An antibody Fv against a cytochrome b5 heme-binding domain

The starting design is an antibody Fv set against a cytochrome b5 heme-binding domain-containing protein from Actinomycetes. Every structure and binding effect described here is computed, not measured.

Target: MGYTMDQVKANNTSASCWTVIDNNVYNLTNWISSHPGGAGAIRSLCGVDGTSSFKAQHANQSNPASRLSSYLLGPLSR

Starting design: VH: EVQLQQSGPELVKPGASVKISCKASGYTFTNSFMNWVKQSPEKSLEWIGEMHPYVGITTYNQNFKAKATLTVDQSSSTAYMQLKSLTSEDSAVYYCARRIVPAGPNSLQLMDVWGTGTTVTVSS VL: DIQMTQSPASLSASVGATVTITCRTSENIYKLLAWYQQRQGKSPQLLVYAASKLADGVPSRFSGSGSGTQYSLKINSLQSEDVARYYCQHIIEPPFTFGGGTQLEIK

Folding the sequences together gives this model.
Amino acid sequence: MGYTMDQVKANNTSASCWTVIDNNVYNLTNWISSHPGGAGAIRSLCGVDGTSSFKAQHANQSNPASRLSSYLLGPLSR
Amino acid sequence: EVQLQQSGPELVKPGASVKISCKASGYTFTNSFMNWVKQSPEKSLEWIGEMHPYVGITTYNQNFKAKATLTVDQSSSTAYMQLKSLTSEDSAVYYCARRIVPAGPNSLQLMDVWGTGTTVTVSS
Amino acid sequence: DIQMTQSPASLSASVGATVTITCRTSENIYKLLAWYQQRQGKSPQLLVYAASKLADGVPSRFSGSGSGTQYSLKINSLQSEDVARYYCQHIIEPPFTFGGGTQLEIK
């Protein structure tokens, strides 16, 4: 029904990059491969809860980027 | 076998609303996005939007934000699209389609299964 | 929004021929491109994803290629059952726009 933090931690490279934002799990691998100019900040999110880092990048935005939503895998379990 | 069974054809008057259903079977409904696509009589395809059935995150094509509303019923594994304020320009075949984000090291997204299609005809 | 320019709009070829359909994009989509086949009266079916990967059950006479802003679908040894309308679509980010389509006929 959802994804575990252990699964997220196992996907901690540019070749397989998962993160957690607000208790949802995202597979950001295509973001890295398809947007190399901004990939450095995204690579720092691989395998961890990236909520704080992602929100810091979007501190003045009212909504999350629509790009992020398209990479949603599902909810974080526990 | 994965299937997306859509509701039958609709003949409606201008100004009315219609709600199209898309019942999923053969996979876990809550693990994938449900997309909606319009096919005009001229056969052009337009992406309307998508919704994640569990999380509820919904993204619309800006051109359809005032026209379409996407909802789901998790208990019946059914996605819905409501179209409001219908005009003749809304006459089309509407498809639902599953978009999966693979969970493995291969992250290549795809829209692999399409619904049976629902013809909406708006006539005065 | 990323524009998808598909050509030709229609084509006619003999059984056994090789045909190529092209899709140009207004910006780099990094091979996040799909091809669909829609037979008359049927729903679209996925043929190719990730620009070059065949979906399950698709005959090997179909192939996709390309990168950047230019992509192609090639059908070798054209068969009568290949009469259909073909579409490209990018899936890099919403909105996931489609090409205008190509109608393939047998002459």

Numbering is sequential along each chain. H: and L: mark the binder's heavy and light chains, and unprefixed residues belong to the target. CDR-H1 and CDR-H2 cover the stretch from S69 to P75, CDR-H3 reaches across to W18, N27 and N30, and the light chain meets the helices around S34 and R67. Each trial is compared with the reference, the best design so far.

Trial 1 applies H:Q109S and L:P94H to the reference, which is predicted to disfavor binding. In CDR-H3, H:Q109 rests against Y71, and in CDR-L3, L:P94 lies on S70. Serine has less reach and histidine lacks proline's backbone constraint, but the variant cannot be placed reliably, so either cause is conjecture.

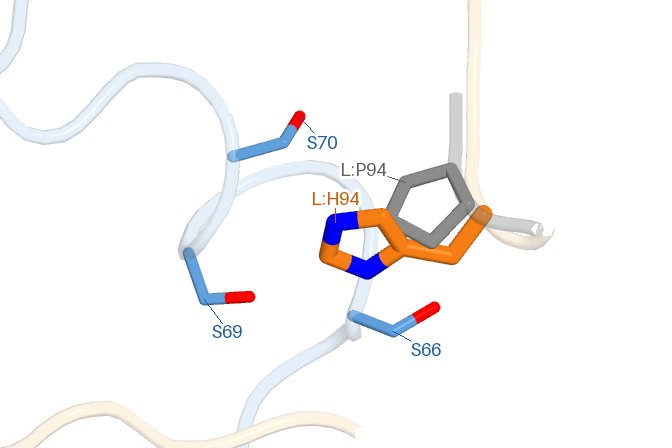
L:P94H near S66, S69 and S70, overlaid on the reference pose, with the old side chain gray, the new one orange and target residues blue. In every panel, a dashed line is a polar contact in that particular model; some don't hold up in repeat predictions, and the text doesn't count them.

With H:A103R and L:I92L in trial 2, what happens to predicted binding is that it stays about level. The CDR-H3 arginine trades alanine's contact with W18 for packing and a hydrogen bond at Y3. In CDR-L3, leucine loses isoleucine's hold on S34 and H35 and its backbone hydrogen bond to Y71. Gains and losses may cancel, and neither mutation is kept.

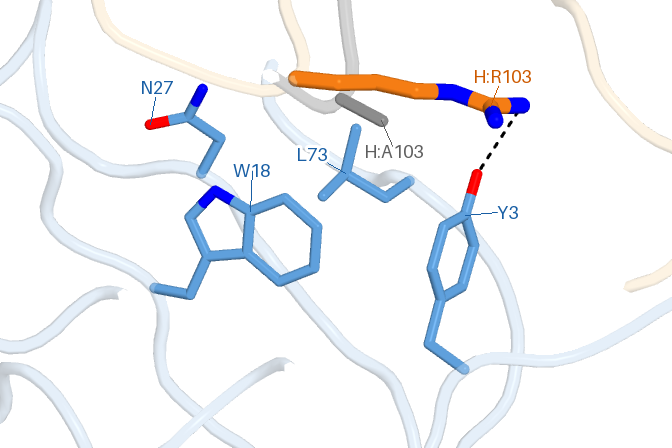
H:A103R with Y3, W18, N27 and L73.

In trial 3, the computed verdict on H:T59A and H:A103W is greatly reduced binding. Alanine removes the CDR-H2 hydroxyl that bonds to S69, while tryptophan brings a rigid double ring beside W18. Crowding is plausible, although no dependable pose emerges to confirm it.

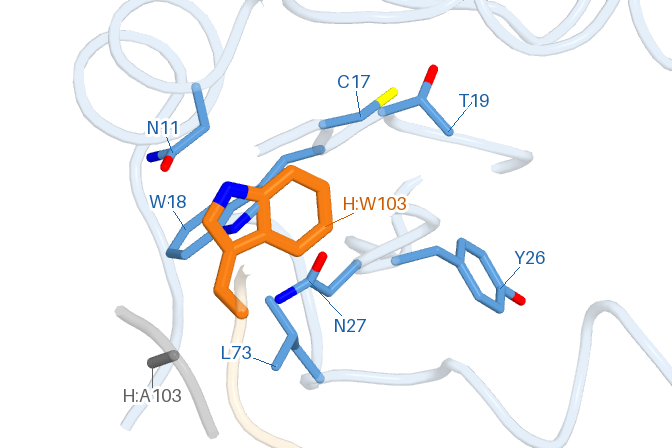
H:A103W near W18, N27 and L73, overlaid on the reference pose.

With H:P102M and H:G104W in trial 4, the modelled association seems to deteriorate sharply. The backbone of H:P102 bonds to N27, and H:G104 skirts S16, W18 and N27. The new arrangement is uncertain, but proline and glycine often define a turn, and replacing both may reshape CDR-H3.

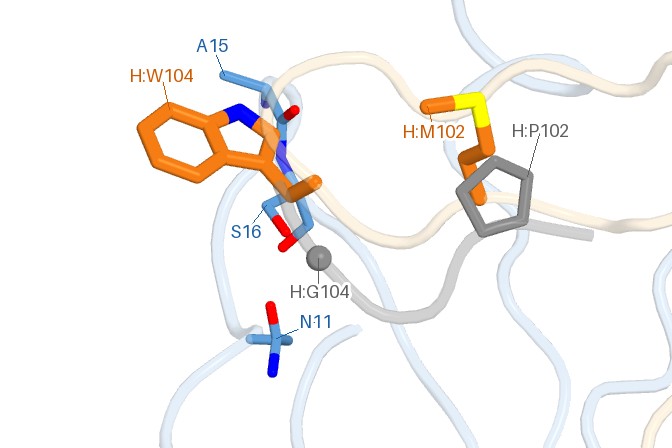
H:G104W and H:P102M near N11, A15 and S16, overlaid on the reference pose.

If L:Y30R and L:E93F go ahead, as in trial 5, the reference is predicted to remain the better binder. The CDR-L1 tyrosine lies on S34 and P36, and the CDR-L3 glutamate forms a salt bridge with R67. The mutations remove that ring and that charge pair, and the model cannot say what replaces them.

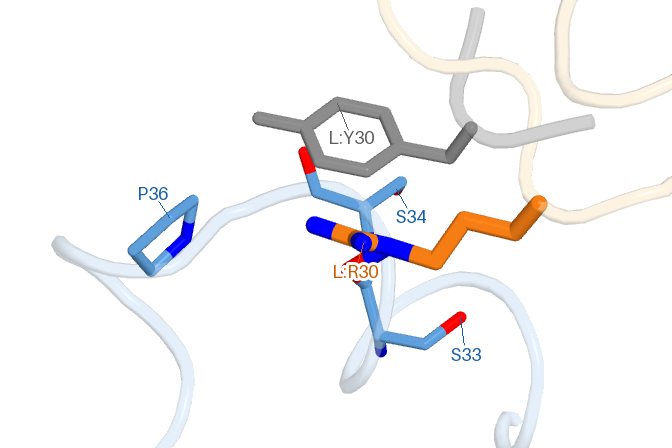
L:Y30R with S33, S34 and P36.

Trial 6 tries H:V55A and L:L32I; binding drops, per the model. In CDR-H2, H:V55 fits against N24, L72 and G74, a patch that alanine would probably fill less well. In CDR-L1, isoleucine moves the branch point of a side chain touching N30. The variant's placement is too doubtful to separate these effects.

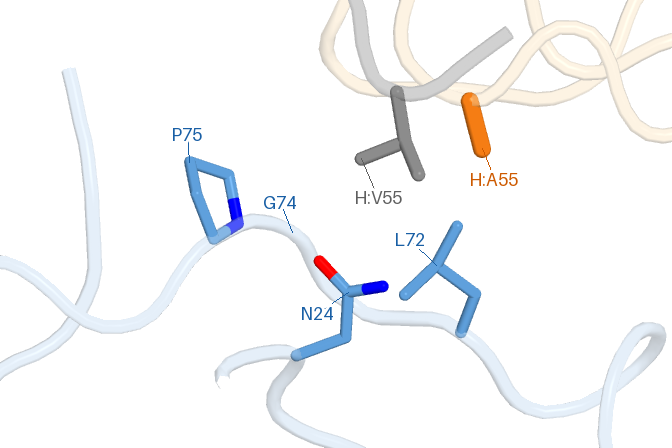
H:V55A with N24, L72, G74 and P75.

Applied to the reference in trial 7, H:A103L and L:I92N strongly disfavor predicted binding. Leucine adds bulk beside W18, and asparagine puts a polar amide where isoleucine meets S34 and H35. No trustworthy pose results. Since arginine finds room at H:103, any difficulty there may concern shape more than size.

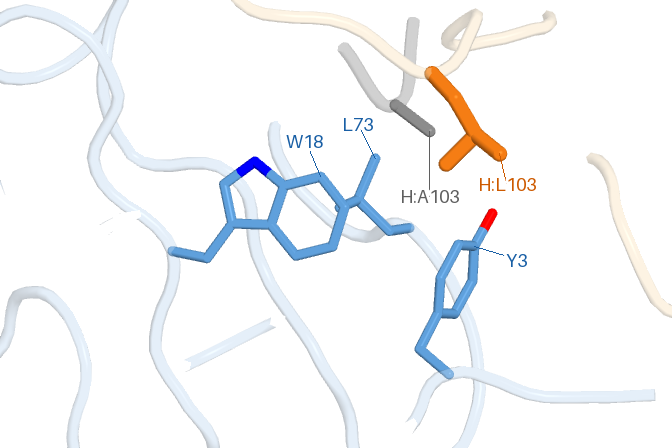
H:A103L with Y3, W18 and L73.

What happens to computed binding with H:S107R and L:Y30F, in trial 8, is that it goes down. The CDR-H3 serine touches T29 and hydrogen-bonds to N30, where arginine would be much longer and positively charged. Phenylalanine keeps a ring for S34 and P36 but drops the hydroxyl. The pose is unresolved, leaving the cause open.

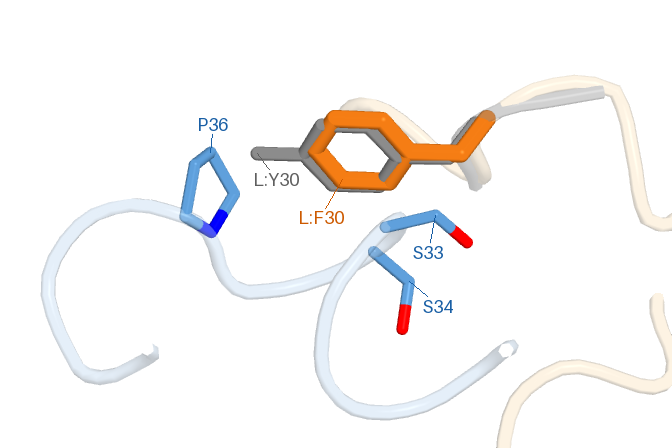
L:Y30F with S33, S34 and P36.

The modelled verdict on H:F33Q and L:Y30T, in trial 9, is essentially unchanged binding. In CDR-H1, glutamine exchanges the ring's contact with S70 and L72 for a hydrogen bond to the S69 backbone. Threonine keeps S34 but gives up P36. New polar contacts may offset lost packing, and the reference stands.

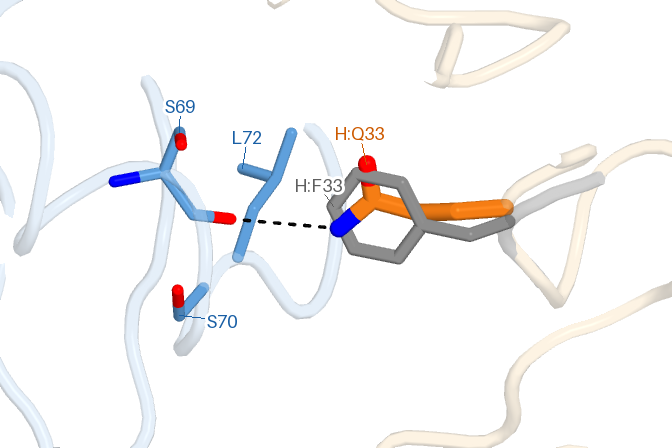
H:F33Q with S69, S70 and L72.

With H:F33V alone in trial 10, the predicted association seems to weaken. Although its pose is unsettled, valine is probably too short to cover S70 and L72 as phenylalanine does, and it cannot offer glutamine's compensating hydrogen bond.

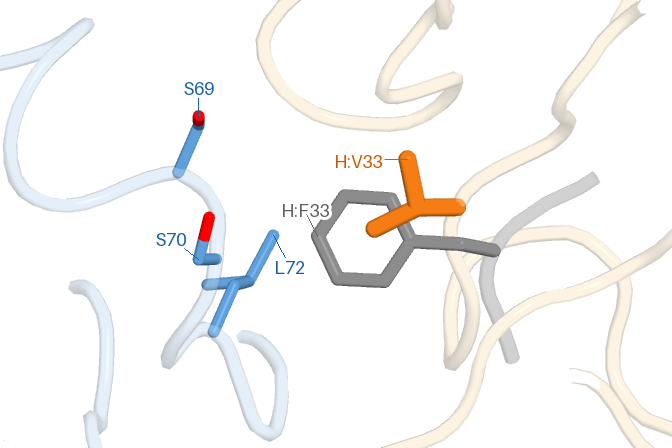
H:F33V with S69, S70 and L72.

If H:A103T and L:E93Y go ahead, as in trial 11, the reference is expected to be outperformed. Threonine keeps W18 and adds L73, suggesting that a compact side chain suits this spot. Tyrosine replaces the salt bridge by lying against R67, as aromatic rings often do with arginine. Elsewhere H:H52 gains a hydrogen bond to the L73 backbone, while H:T59 loses its bond to S69. The pair shares the credit and enters the reference.

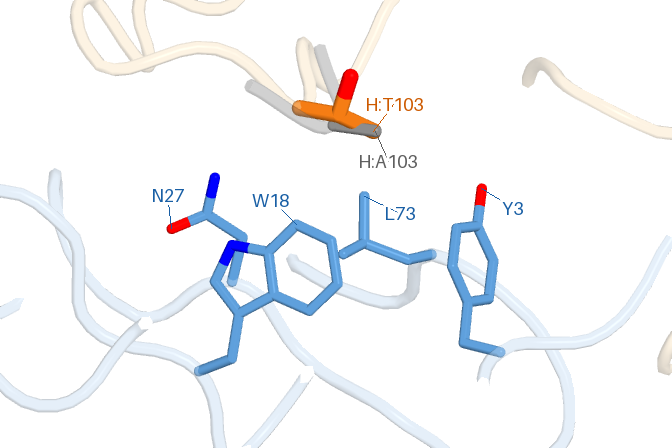
H:A103T with Y3, W18, N27 and L73.

Trial 12 tries H:Y54W; binding rises, per the model. The CDR-H2 tyrosine touches M1 and P75 in the current reference, and tryptophan extends this to G2, Y3 and G74. Its broader face appears to span the target's N-terminus and last strand, where glycines leave the backbone accessible. This single mutation is carried forward.

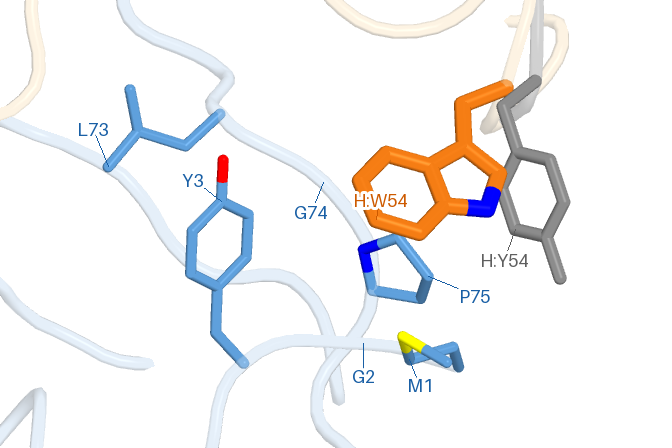
H:Y54W with M1, G2, Y3, G74 and P75.

Applied in trial 13, L:Y93F and L:P94D are predicted to disfavor binding heavily. Phenylalanine still lies against R67, but aspartate only grazes the helix where proline sat on S70, and H:F33 also loses S70. A poorly partnered charge may be costly here, though the missing tyrosine hydroxyl could also matter.

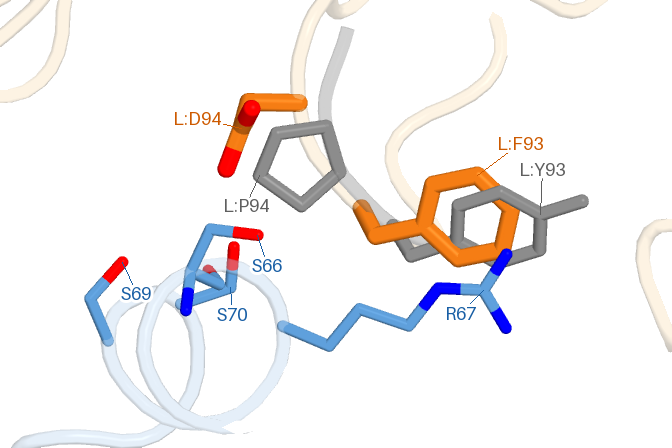
L:P94D and L:Y93F with S66, R67, S69 and S70.

With H:I57T, L:Y30S, L:L32K and L:I92L in trial 14, what happens to modelled binding is that it goes up. Lysine turns a faint contact into hydrogen bonds with N30 and S33, a natural match for this polar helix, and serine retains S34 but not P36. The CDR-H2 threonine loosens from L72, and leucine at L:92 loses the backbone bond to Y71, while H:T59 regains S69. Lysine is a plausible contributor, but nothing isolates it, and all four mutations are kept.

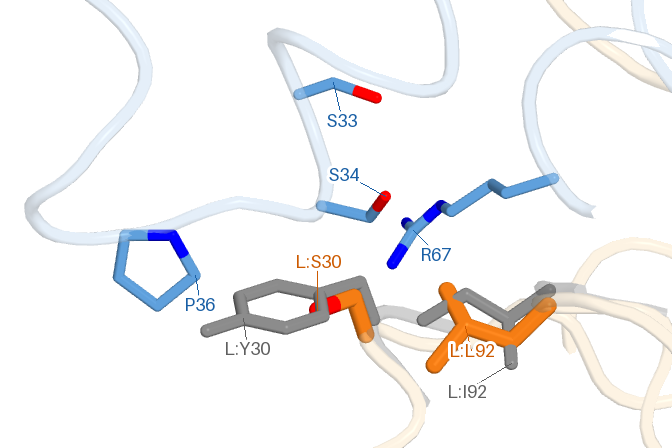
L:Y30S and L:I92L with S33, S34, P36 and R67.

In trial 15, the computed verdict on H:S107E and L:I91N is improved binding. Glutamate gives up serine's hydrogen bonds to N30, and L:91 in CDR-L3 has no lasting target contact before or after. These local contacts do not explain the gain. H:V101 and H:Q109 now settle against Y71, so an indirect adjustment of CDR-H3 is possible. Both mutations join the reference.

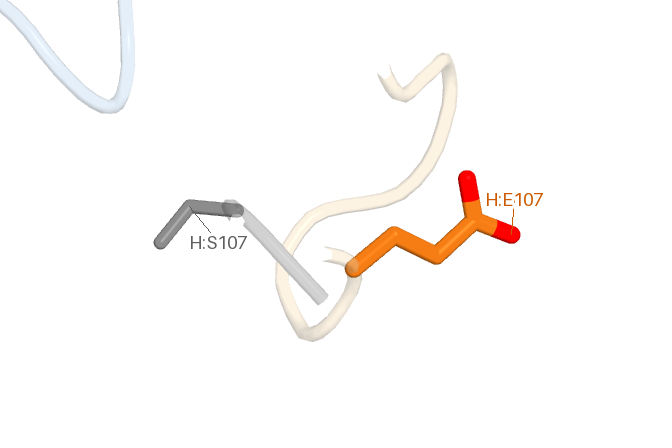
H:S107E, with the earlier binder overlaid on the new pose and no target residue close enough to draw.

With H:V101T and H:L110I in trial 16, the predicted association seems to deteriorate greatly. Both lie in CDR-H3. Valine nestles against Y71 and L73, whereas the similarly shaped threonine hardly engages L72 and L73, perhaps because its hydroxyl suits this nonpolar patch poorly. H:110 stays clear of the target but could affect the loop's shape.

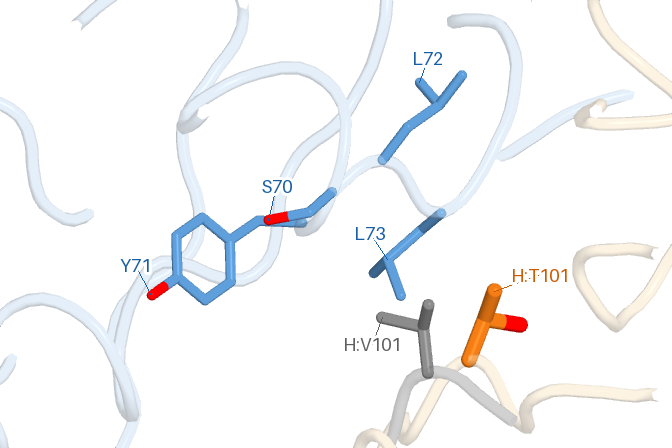
H:V101T with S70, Y71, L72 and L73.

If H:F33L, L:Y93F, L:P94L and L:F96W go ahead, as in trial 17, the reference is expected to be much the better binder. Leucine at H:33 loses S70 and L72, echoing the trouble with valine, and H:V101 leaves Y71. In CDR-L3, phenylalanine adds H35 to its R67 contact, leucine meets S69 and bonds to S70 through its backbone, and L:96 stays marginal. These additions apparently cannot offset the losses.

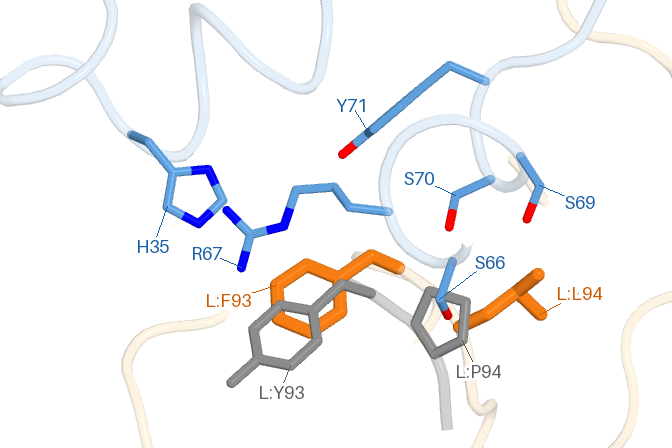
L:P94L and L:Y93F with H35, R67, S69 and S70.

The best design overall comes from trial 15. It carries H:Y54W, H:I57T, H:A103T, H:S107E, L:Y30S, L:L32K, L:I91N, L:I92L and L:E93Y. It has a confidently modelled interface and is predicted to bind far better than the starting design.

Final design: VH: EVQLQQSGPELVKPGASVKISCKASGYTFTNSFMNWVKQSPEKSLEWIGEMHPWVGTTTYNQNFKAKATLTVDQSSSTAYMQLKSLTSEDSAVYYCARRIVPTGPNELQLMDVWGTGTTVTVSS VL: DIQMTQSPASLSASVGATVTITCRTSENISKKLAWYQQRQGKSPQLLVYAASKLADGVPSRFSGSGSGTQYSLKINSLQSEDVARYYCQHNLYPPFTFGGGTQLEIK

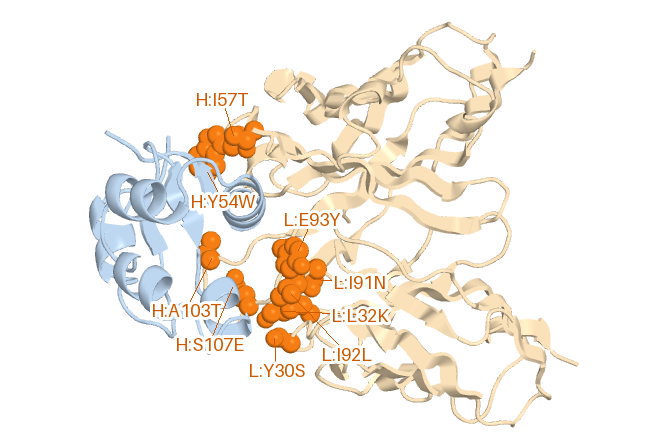
The final complex, with the target pale blue, the binder pale orange and side chains that differ from the start as orange spheres.

The predictions favor a binder that covers the target from S70 to P75 with well-fitted, largely nonpolar side chains: phenylalanine at H:33, valines at H:55 and H:101, and a broad tryptophan at H:54 that also reaches G2 and Y3. Hydrogen bonds surround this core, from H:H52 and H:R99 to the target backbone, H:T59 to S69 and H:P102 to N27. The models also favor a compact threonine at H:103 beside W18, a small polar residue at L:30 near S34, lysine at L:32 for N30, tyrosine at L:93 against R67 and proline at L:94 on S70.

They argue against valine or leucine at H:33, a polar group at H:101, tryptophan or leucine at H:103, and replacing H:P102, H:G104, L:P94 or the tyrosine at L:93. Only H:Y54W and H:F33V are tested alone, so the other preferences rest on combinations and are less certain.